# Designing an antibody Fv against a Montipora NLRC3-like protein

Target, NLR family CARD domain-containing protein 3-like from Montipora (possibly a single domain): MLDYLHLSWNKIDAAGAESLSEALKVNTCLTTLELSGNEIGSAGAESLSEALKVNTCLTTLDLGENLIDAAGSECLCEALKVNTCLTTLDLGENLIDAAGAECLSEALKVNTCLTTLHLRKNEIGSTGAESLSEALKVNTCLTALDLQWNKIDAAGAESLSEALKVNTCLTT

Starting Fv: VH: EVQLVESGGGLVQPGGSLRLSCAASGFTSSNLKSHWVRQAPGKGLEWVASISLGSGYTYYADSVKGRFTISADTSKNTAYLQMNSLRAEDTAVYYCARDSDEIDGVDIMYYWGQGTLVTVSS VL: DIQMTQSPSSLSASVGDRVTITCRASQSSATWLAWYQQKPGKAPKLLIYSIIRLASGVPSRFSGSRSGTDFTLTISSLQPEDFATYYCQQSEDNLFTFGQGTKVEIK

Predicted starting complex, target first:
């Protein structure tokens, strides 16, 4: 049985993501799905999020560089609030802004499974870093948070520093 | 509300110097960049230099490195471009541009001035 | 250093036409791309940033998209005020590069 599917750097769009999502809803073997560098978009992220709400096998999902914005981030956040299997989510090089970071923050406050979240090269900014800092004050599961190249300034760094005074899980 | 006004352009001989100014109003964020972009007559846009107003770091196009210096005086809300060792190919309209206070997390040339003409000619 | 190849260099179109302009990046991933409009004698105006996002006040007939290293500006139904020159602009590592421009003219 296939437990790893590497589809990065293809031309998978929202329709392709919808097809994969239907398969994920019934598949019980696949643990790793790599979709970076495709054209999934926020509509495709919505479809994959519906699958994540019911899939119990997938532990690693790479959605890097797929034009996912705050709307797609919101959908993924709703899935993360109920999913108990995903441990690694890569959303690097997307279009996630402060609003998307706020949604992710709300999900991280209740999710107990995700250990690694990559958000490198998004548009989070200091406002988004502040939102994530609030989640880090209560989240006890996340061990790695990658915020490289998000235009976080001194105000954002201060917020993250305040969260690190109480968070004992993150090894950033 | 937000305005950028360039000044300091003019006619100068090759090898000469000019200092351009970009006076800004309505900006408050420390995470903004100020930019200079030029356009030679009948040609396209060419990025020249940028400065991060918060950190003071500066960035230059290869075509102007060593000759041009971008700077800013945040107390006057003004950016400058010192242009030395000017050449005929530096002849252009010089625009200043700035990032938006309202869009965090992205470097974009959101606001533009009207441009100031620099002519380098014998 | 990412080079941007913009095509076409000019095009003629009528009001109501669908117009597409393409910028091709020299490398496989160029994540922060913007589109600008410039009318003769005027400063450039930002249309689209972050590949797909409309700047404030920009009509919805403008849209941006990406397929691989090809970035496209689309005007779904050309209006009289849209005859202008359009530039793509990419930024990476605090350096900025403009495409050479596309002039959209009245047919």
């Amino acid at each position: 049985m296939l437990d790893y599917l590497h589809l990065s750097w293809n031309k998978i769009d929202a329709a392709g993501a919808e097809s994969l999502s239907e398969a994920l809803k019934v598949n019980t073997c696949l643990t790793t799905l790599e979709l970076s560098g495709n054209e999934i978009g926020s509509a495709g992220a919505e479809s994959l999020s519906e699958a994540l709400k019911v899939n119990t096998c997938l532990t690693t999902l790479d959605l890097g560089e797929n034009l996912i914005d705050a709307a797609g981030s919101e959908c993924l956040c709703e899935a993360l609030k109920v999913n108990t299997c995903l441990t690694t989510l890569d959303l690097g090089e997307n279009l996630i802004d402060a609003a998307g970071a706020e949604c992710l923050s709300e999900a991280l406050k209740v999710n107990t499974c995700l250990t690694t979240l990559h958000l490198r090269k998004n548009e989070i900014g200091s406002t988004g870093a502040e939102s994530l800092s609030e989640a880090l004050k209560v989240n006890t599961c996340l061990t790695a948070l990658d915020l490289q190249w998000n235009k976080i300034d001194a105000a954002g760094a201060e917020s993250l520093s305040e969260a690190l005074k109480v968070n004992t899980c993150l090894t950033t | 509300e937000v305005q950028l006004v360039e000044s300091g352009g003019g006619l100068v001989q090759p090898g000469g110097s000019l200092r351009l100014s970009c006076a800004a109003s309505g900006f408050t964020s420390s995470n903004l960049k100020s930019h200079w972009v030029r356009q030679a007559p009948g040609k396209g846009l060419e990025w020249v230099a940028s400065i991060s107003l918060g950190s003071g770091y500066t960035y230059y196009a290869d075509s102007v490195k060593g000759r041009f210096t971008i700077s800013a005086d945040t107390s006057k809300n003004t950016a400058y471009l010192q242009m030395n060792s000017l050449r005929a190919e530096d002849t252009a309209v010089y625009y200043c541009a700035r990032d938006s206070d309202e869009i965090d997390g992205v470097d974009i040339m959101y606001y533009w001035g009207q441009g100031t003409l620099v002519t380098v000619s014998s | 250093d990412i080079q941007m190849t913009q095509s076409p260099s000019s095009l003629s179109a009528s009001v109501g036409d669908r117009v597409t302009i393409t910028c091709r990046a020299s490398q496989s991933s160029a994540t922060w791309l913007a589109w600008y409009q410039q009318k003769p004698g005027k400063a450039p105006k930002l249309l689209i940033y972050s590949i797909i996002r409309l700047a404030s006040g920009v009509p919805s007939r403008f849209s941006g998209s990406r397929s691989g290293t090809d970035f496209t500006l689309t005007i779904s139904s050309l209006q009289p005020e849209d005859f202008a020159t359009y530039y793509c602009q990419q930024s990476e590592d605090n350096l900025f590069t403009f495409g050479q421009g596309t002039k959209v003219e009245i047919k």

The site is mostly loops, mixing acidic residues (Glu39, Glu65, Asp97, Glu123), lysines (Lys121, Lys151) and hydrophobic side chains (Leu67, Leu95, Trp149). Ser126 and Thr127 lie in a helix.

Binder residues are marked HC (heavy chain) or LC (light chain), numbered sequentially along each chain; unmarked residues are the target's. All structures and binding effects here are computed, not measured. Each variant is built on and compared with the working design, the best so far.

## 1. LC Ser50

Checked in silico, tyrosine in place of LC Ser50 looks like a large downgrade. The serine, in CDR-L2, hydrogen bonds to Glu123, while the variant cannot be placed reliably on the target. The ring may be too bulky here.

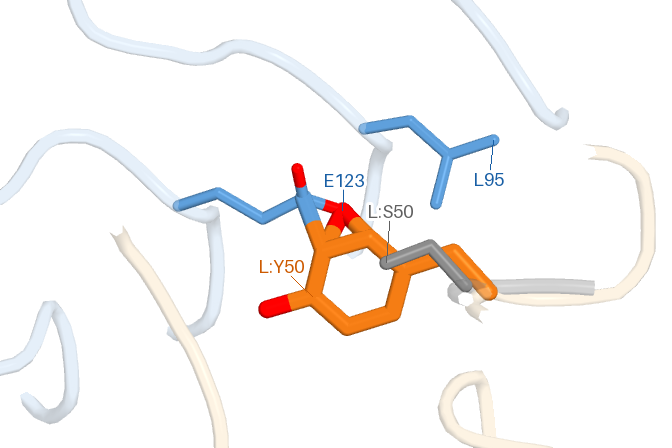
Tyrosine in place of LC Ser50 near Leu95 and Glu123, with the old side chain gray, the new one orange and target residues blue. Throughout, dashed lines are the polar contacts of just the one model drawn; the text follows the consensus of the predictions, so the two can differ.

## 2. HC Asp107 and LC Trp32

If we introduce glycine in place of HC Asp107 and valine in place of LC Trp32, we expect much looser binding. The aspartate, in CDR-H3, forms a salt bridge with Lys151; the tryptophan, in CDR-L1, grazes Lys121, Asn122, Glu123 and Trp149. No dependable pose emerges, and either change could be responsible.

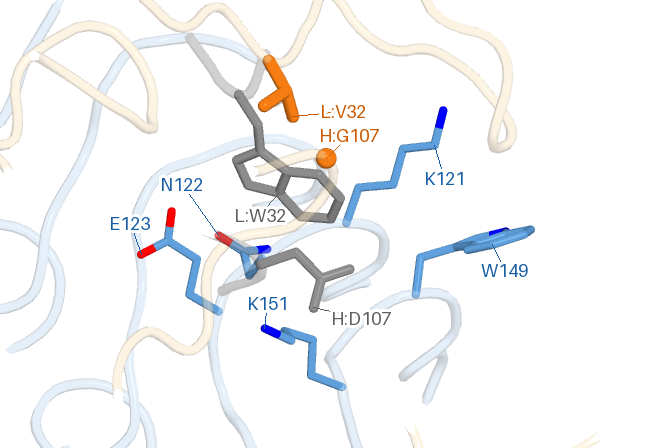
Glycine in place of HC Asp107 and valine in place of LC Trp32, with Lys121, Trp149 and Lys151.

## 3. HC Gly105 and LC Ile51

Incorporating tyrosine in place of HC Gly105 and arginine in place of LC Ile51 is predicted to reduce affinity sharply. The glycine, in CDR-H3, skims the loops carrying Glu123 and Lys151, and the isoleucine rests against Leu67. The variant's position is uncertain. Crowding is plausible, as is the loss of a hydrophobic contact.

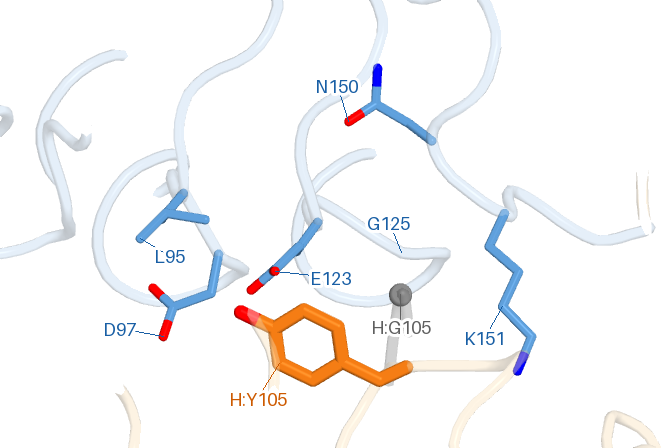
Tyrosine in place of HC Gly105, laid onto the earlier design's pose, near Glu123, Gly125 and Lys151.

## 4. HC Asp99

With proline in place of HC Asp99, the Fv is predicted to associate less readily than the working design. The aspartate pairs with Lys151, and the variant has no well-defined binding mode. Proline removes the charge and restricts the backbone at the base of CDR-H3; either could matter.

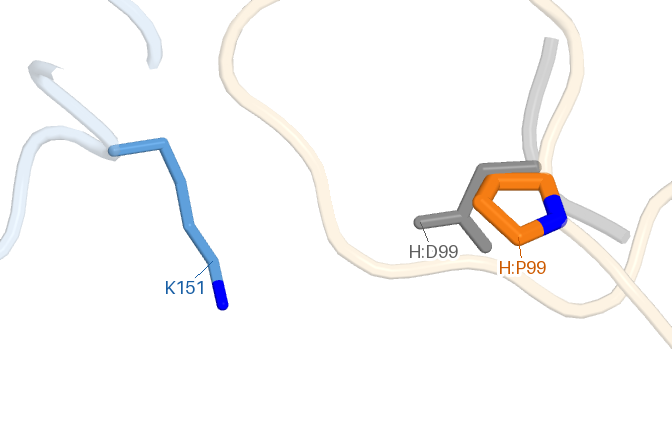
Proline in place of HC Asp99, with Lys151.

## 5. HC Gly105

Our model suggests that lysine in place of HC Gly105 hinders recognition of the target. Glycine's light contacts give way to an unresolved pose. This change comes alone, so the position itself appears sensitive, perhaps through limited room or a backbone shape that needs glycine.

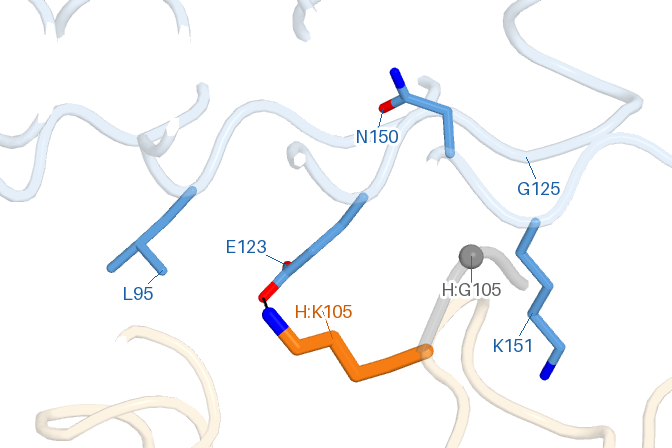
Lysine in place of HC Gly105, near Glu123, Asn150 and Lys151.

## 6. LC Trp32 and LC Glu92

Checked in silico, arginine in place of LC Trp32 with aspartate in place of LC Glu92 looks like an upgrade. Both original residues make only glancing contact. The arginine hydrogen bonds to the backbones of Asn122 and Trp149, and the aspartate, in CDR-L3, forms a salt bridge with Lys121.

Elsewhere, LC Arg66 gains a hydrogen bond to the Glu65 backbone, while LC Arg53 loses its salt bridge with Asp97. The new polar pairings probably outweigh that loss, though neither change can be credited alone. Both enter the working design.

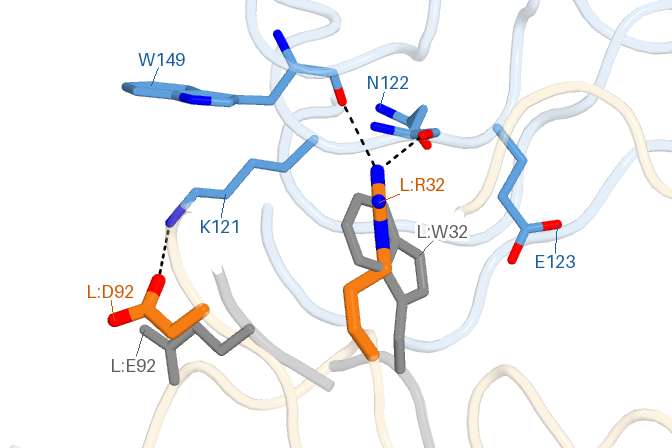
Arginine in place of LC Trp32 and aspartate in place of LC Glu92, with Lys121, Asn122 and Trp149.

## 7. HC Asp99 and LC Asp93

If we introduce glutamate in place of HC Asp99 and valine in place of LC Asp93, the prediction is far looser binding. The aspartates engage Lys151 and Trp149 respectively, and the variant cannot be positioned with confidence. Glutamate keeps the charge but reaches further, while valine's side chain cannot hydrogen bond. Their effects are not separable.

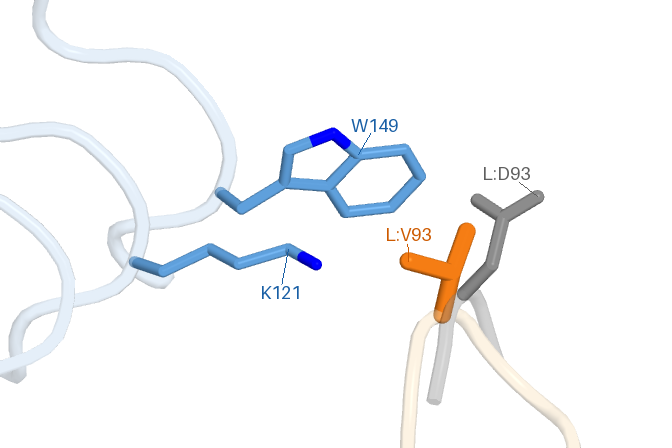
Valine in place of LC Asp93, with Lys121 and Trp149.

## 8. LC Ser91

Incorporating glutamate in place of LC Ser91 is expected to boost affinity. The serine has no lasting contact, whereas glutamate forms a salt bridge with Lys151, which also gains a hydrogen bond from LC Asn94.

Lys151 loses its bonds to HC Asp99 and the HC Val106 backbone, and now lies near the like charges of HC Lys33 and LC Arg32. The new partners apparently compensate, and the change is carried forward.

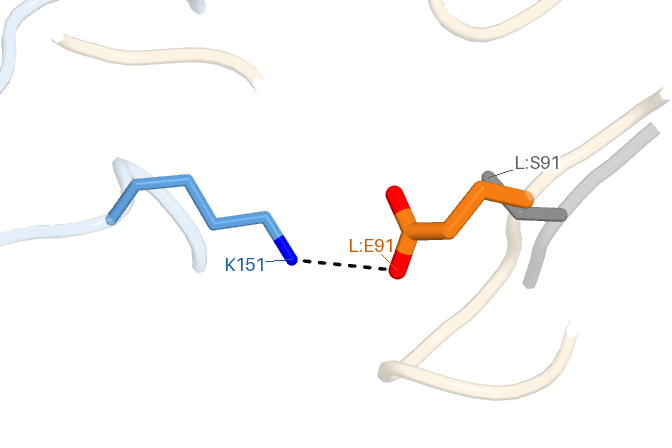
Glutamate in place of LC Ser91, with Lys151.

## 9. HC Gly105, LC Ser28 and LC Ala30

With serine in place of HC Gly105, methionine in place of LC Ser28 and tyrosine in place of LC Ala30, the Fv is predicted to associate far less readily. The methionine sits against Trp9 as its predecessor does, the tyrosine adds a faint contact with Glu65, and the new serine hydrogen bonds to the Glu123 backbone.

However, neighboring HC Asp104 loses its contact with Gly125 and its hydrogen bonds to the Ser126 and Thr127 backbones. A shift in CDR-H3 may explain the result, although no change is isolated.

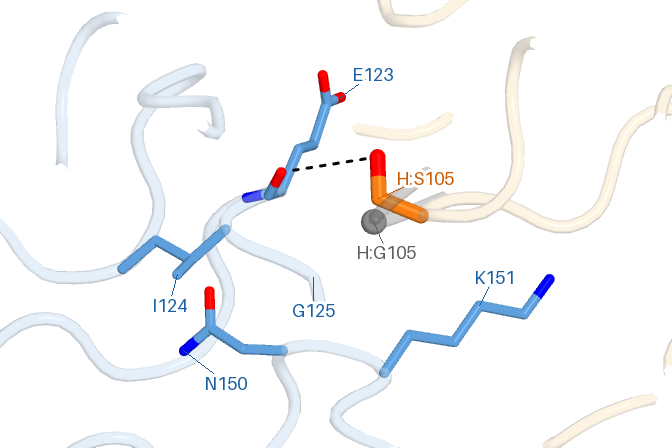
Serine in place of HC Gly105, near Glu123, Ile124 and Gly125.

## 10. LC Arg32, LC Asp92 and LC Asp93

Our model suggests that tyrosine in place of LC Arg32, glycine in place of LC Asp92 and serine in place of LC Asp93 together greatly hinder recognition. No credible pose is found. The variant gives up the side chains that bond to the Asn122 and Trp149 backbones and to Lys121, which likely matters more than LC Asp93's slight contact with Trp149.

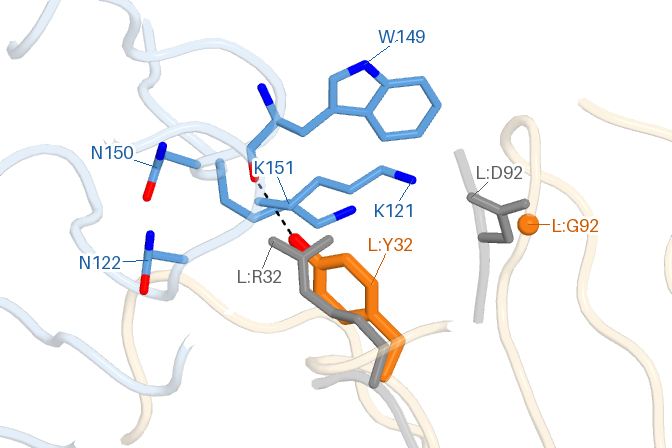
Tyrosine in place of LC Arg32 and glycine in place of LC Asp92, with Lys121, Asn122 and Trp149.

## 11. LC Arg53

Checked in silico, lysine in place of LC Arg53 looks like an improvement. Lysine keeps the hydrogen bond to the Leu95 backbone and the salt bridge with Glu123, and restores the one with Asp97. Its compact charged tip may fit better between these acids. It joins the working design.

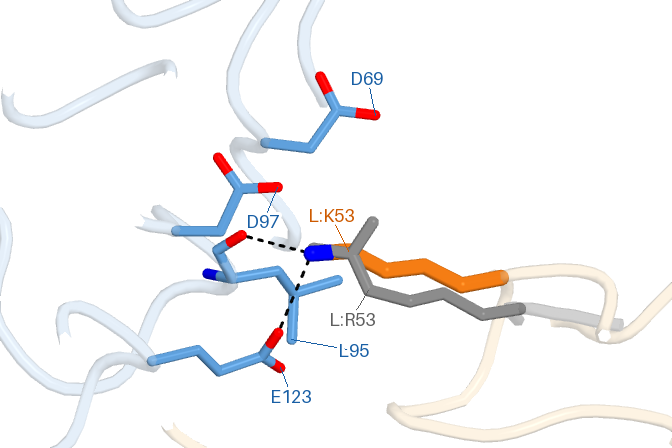
Lysine in place of LC Arg53, with Leu95, Asp97 and Glu123.

## 12. HC Ser52

If we introduce aspartate in place of HC Ser52, we expect binding to hold about steady. Neither residue makes sustained contact with the target from this CDR-H2 position. The working design keeps serine.

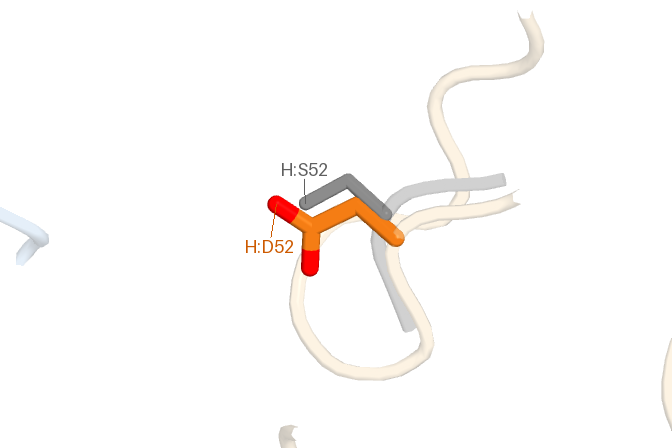
Aspartate in place of HC Ser52, with no target residue close enough to draw.

## 13. HC Gly105, LC Ala30 and LC Thr31

Incorporating aspartate in place of HC Gly105 and valines in place of LC Ala30 and LC Thr31 is predicted to reduce affinity greatly. The threonine lies against Glu93 and Leu95, the alanine has no stable contact, and the variant's placement is unclear. Replacing the glycine, here with an acid near Glu123, is a suspect, but the valines may contribute.

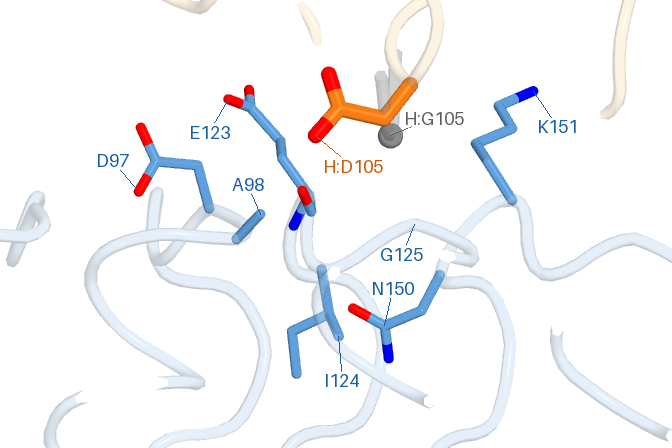
Aspartate in place of HC Gly105, near Asp97, Glu123 and Lys151.

## 14. HC Asn31

With serine in place of HC Asn31, the Fv is predicted to associate about as readily as the working design. A hydrogen bond from CDR-H1 to Asp153 fades to a light touch, suggesting that it contributes little. Asparagine stays.

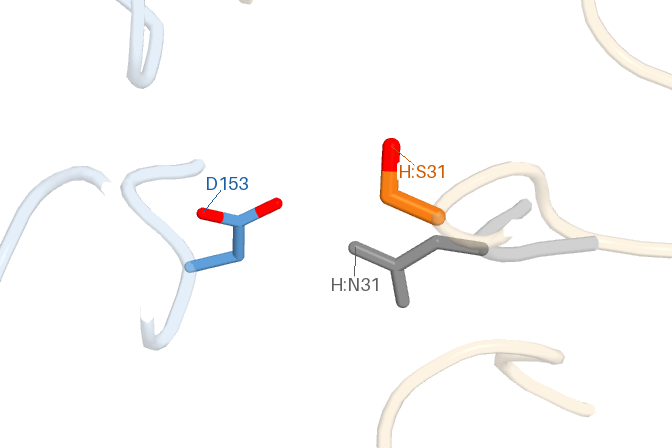
Serine in place of HC Asn31, with Asp153.

## 15. HC Asp107

Our model suggests that valine in place of HC Asp107 hinders recognition. Valine still lies against Lys151 but cannot form the salt bridge, and LC Arg32 loses its bond to the Trp149 backbone. The like charges near Lys151 recede, without rescuing the variant. Contact alone seems a poor substitute for the acid.

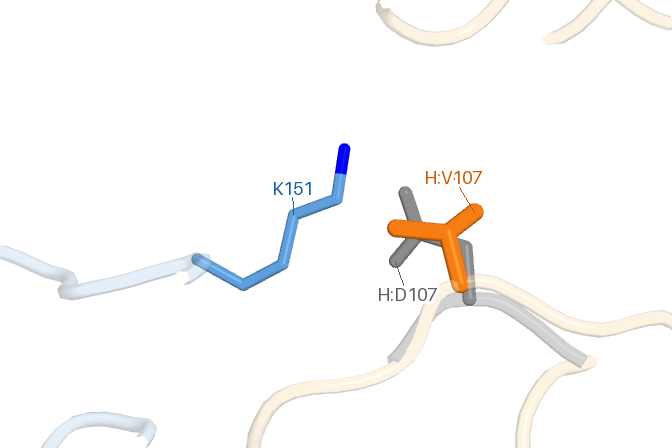
Valine in place of HC Asp107, with Lys151.

## 16. HC Ser52, HC Tyr57 and HC Asp104

Checked in silico, aspartate in place of HC Ser52, asparagine in place of HC Tyr57 and glutamate in place of HC Asp104 together look like an upgrade. Glutamate retains the hydrogen bonds to Ser126 and Thr127 and now packs against Thr127 as well as Gly125. HC Asn31 loses its bond to Asp153.

Neither CDR-H2 position engages the target steadily, and HC Asp52 alone is about neutral. The longer acid is therefore a plausible contributor, though HC Asn57 could act indirectly. All three changes are kept.

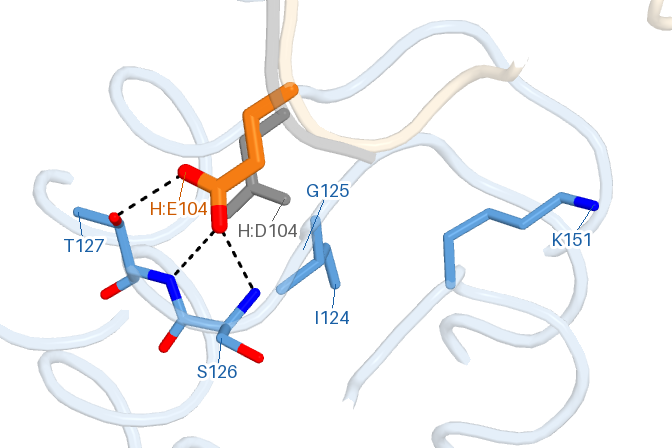
Glutamate in place of HC Asp104, with Gly125, Ser126 and Thr127.

## 17. LC Glu91

If we introduce aspartate in place of LC Glu91, we expect looser binding. One carbon shorter, aspartate apparently cannot reach Lys151. The LC Asp92 salt bridge with Lys121 and the LC Arg32 bond to the Trp149 backbone also disappear. Glutamate stays.

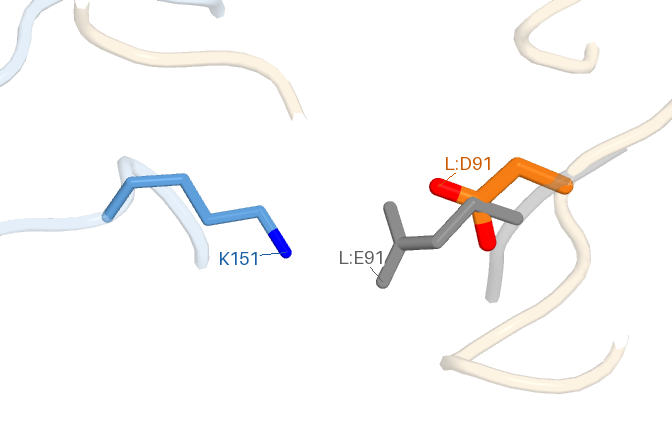
Aspartate in place of LC Glu91, with Lys151.

## The resulting design

Variant 16 is the best overall, with a confidently modelled interface and far better predicted binding than the start. It carries HC Asp52, HC Asn57, HC Glu104, LC Arg32, LC Lys53, LC Glu91 and LC Asp92.

Final Fv: VH: EVQLVESGGGLVQPGGSLRLSCAASGFTSSNLKSHWVRQAPGKGLEWVASIDLGSGNTYYADSVKGRFTISADTSKNTAYLQMNSLRAEDTAVYYCARDSDEIEGVDIMYYWGQGTLVTVSS VL: DIQMTQSPSSLSASVGDRVTITCRASQSSATRLAWYQQKPGKAPKLLIYSIIKLASGVPSRFSGSRSGTDFTLTISSLQPEDFATYYCQQEDDNLFTFGQGTKVEIK

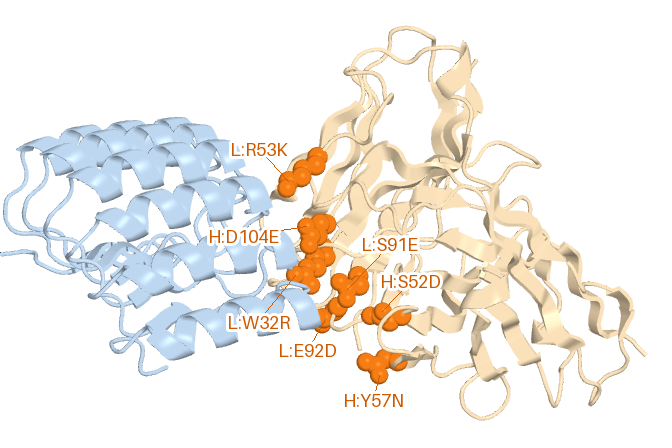
The final complex, with the target pale blue, the binder pale orange and side chains that differ from the start as orange spheres.

## What this target wants

The predictions favor complementary charges with the right reach. Lys151 takes HC Asp107 and the longer LC Glu91, while Lys121 pairs with LC Asp92. Glu123 takes a hydrogen bond from LC Ser50 and a salt bridge from LC Lys53, whose link to Asp97 does not persist in the final model. In the framework, LC Arg66 pairs with Glu65 and LC Ser67 with Glu39.

The favored design also bonds to the target's backbone, through HC Glu104 at Ser126 and Thr127 and through LC Arg32 at Asn122 and Trp149. Hydrophobic LC Ile51 and LC Ile52 cover Leu67 and Leu95.

The predictions argue against a bulky ring at LC 50, a shorter acid at LC 91, losing the charge at HC 107 and proline at HC 99. They also favor keeping HC Gly105: every variant replacing it fares worse, although only lysine is tested alone.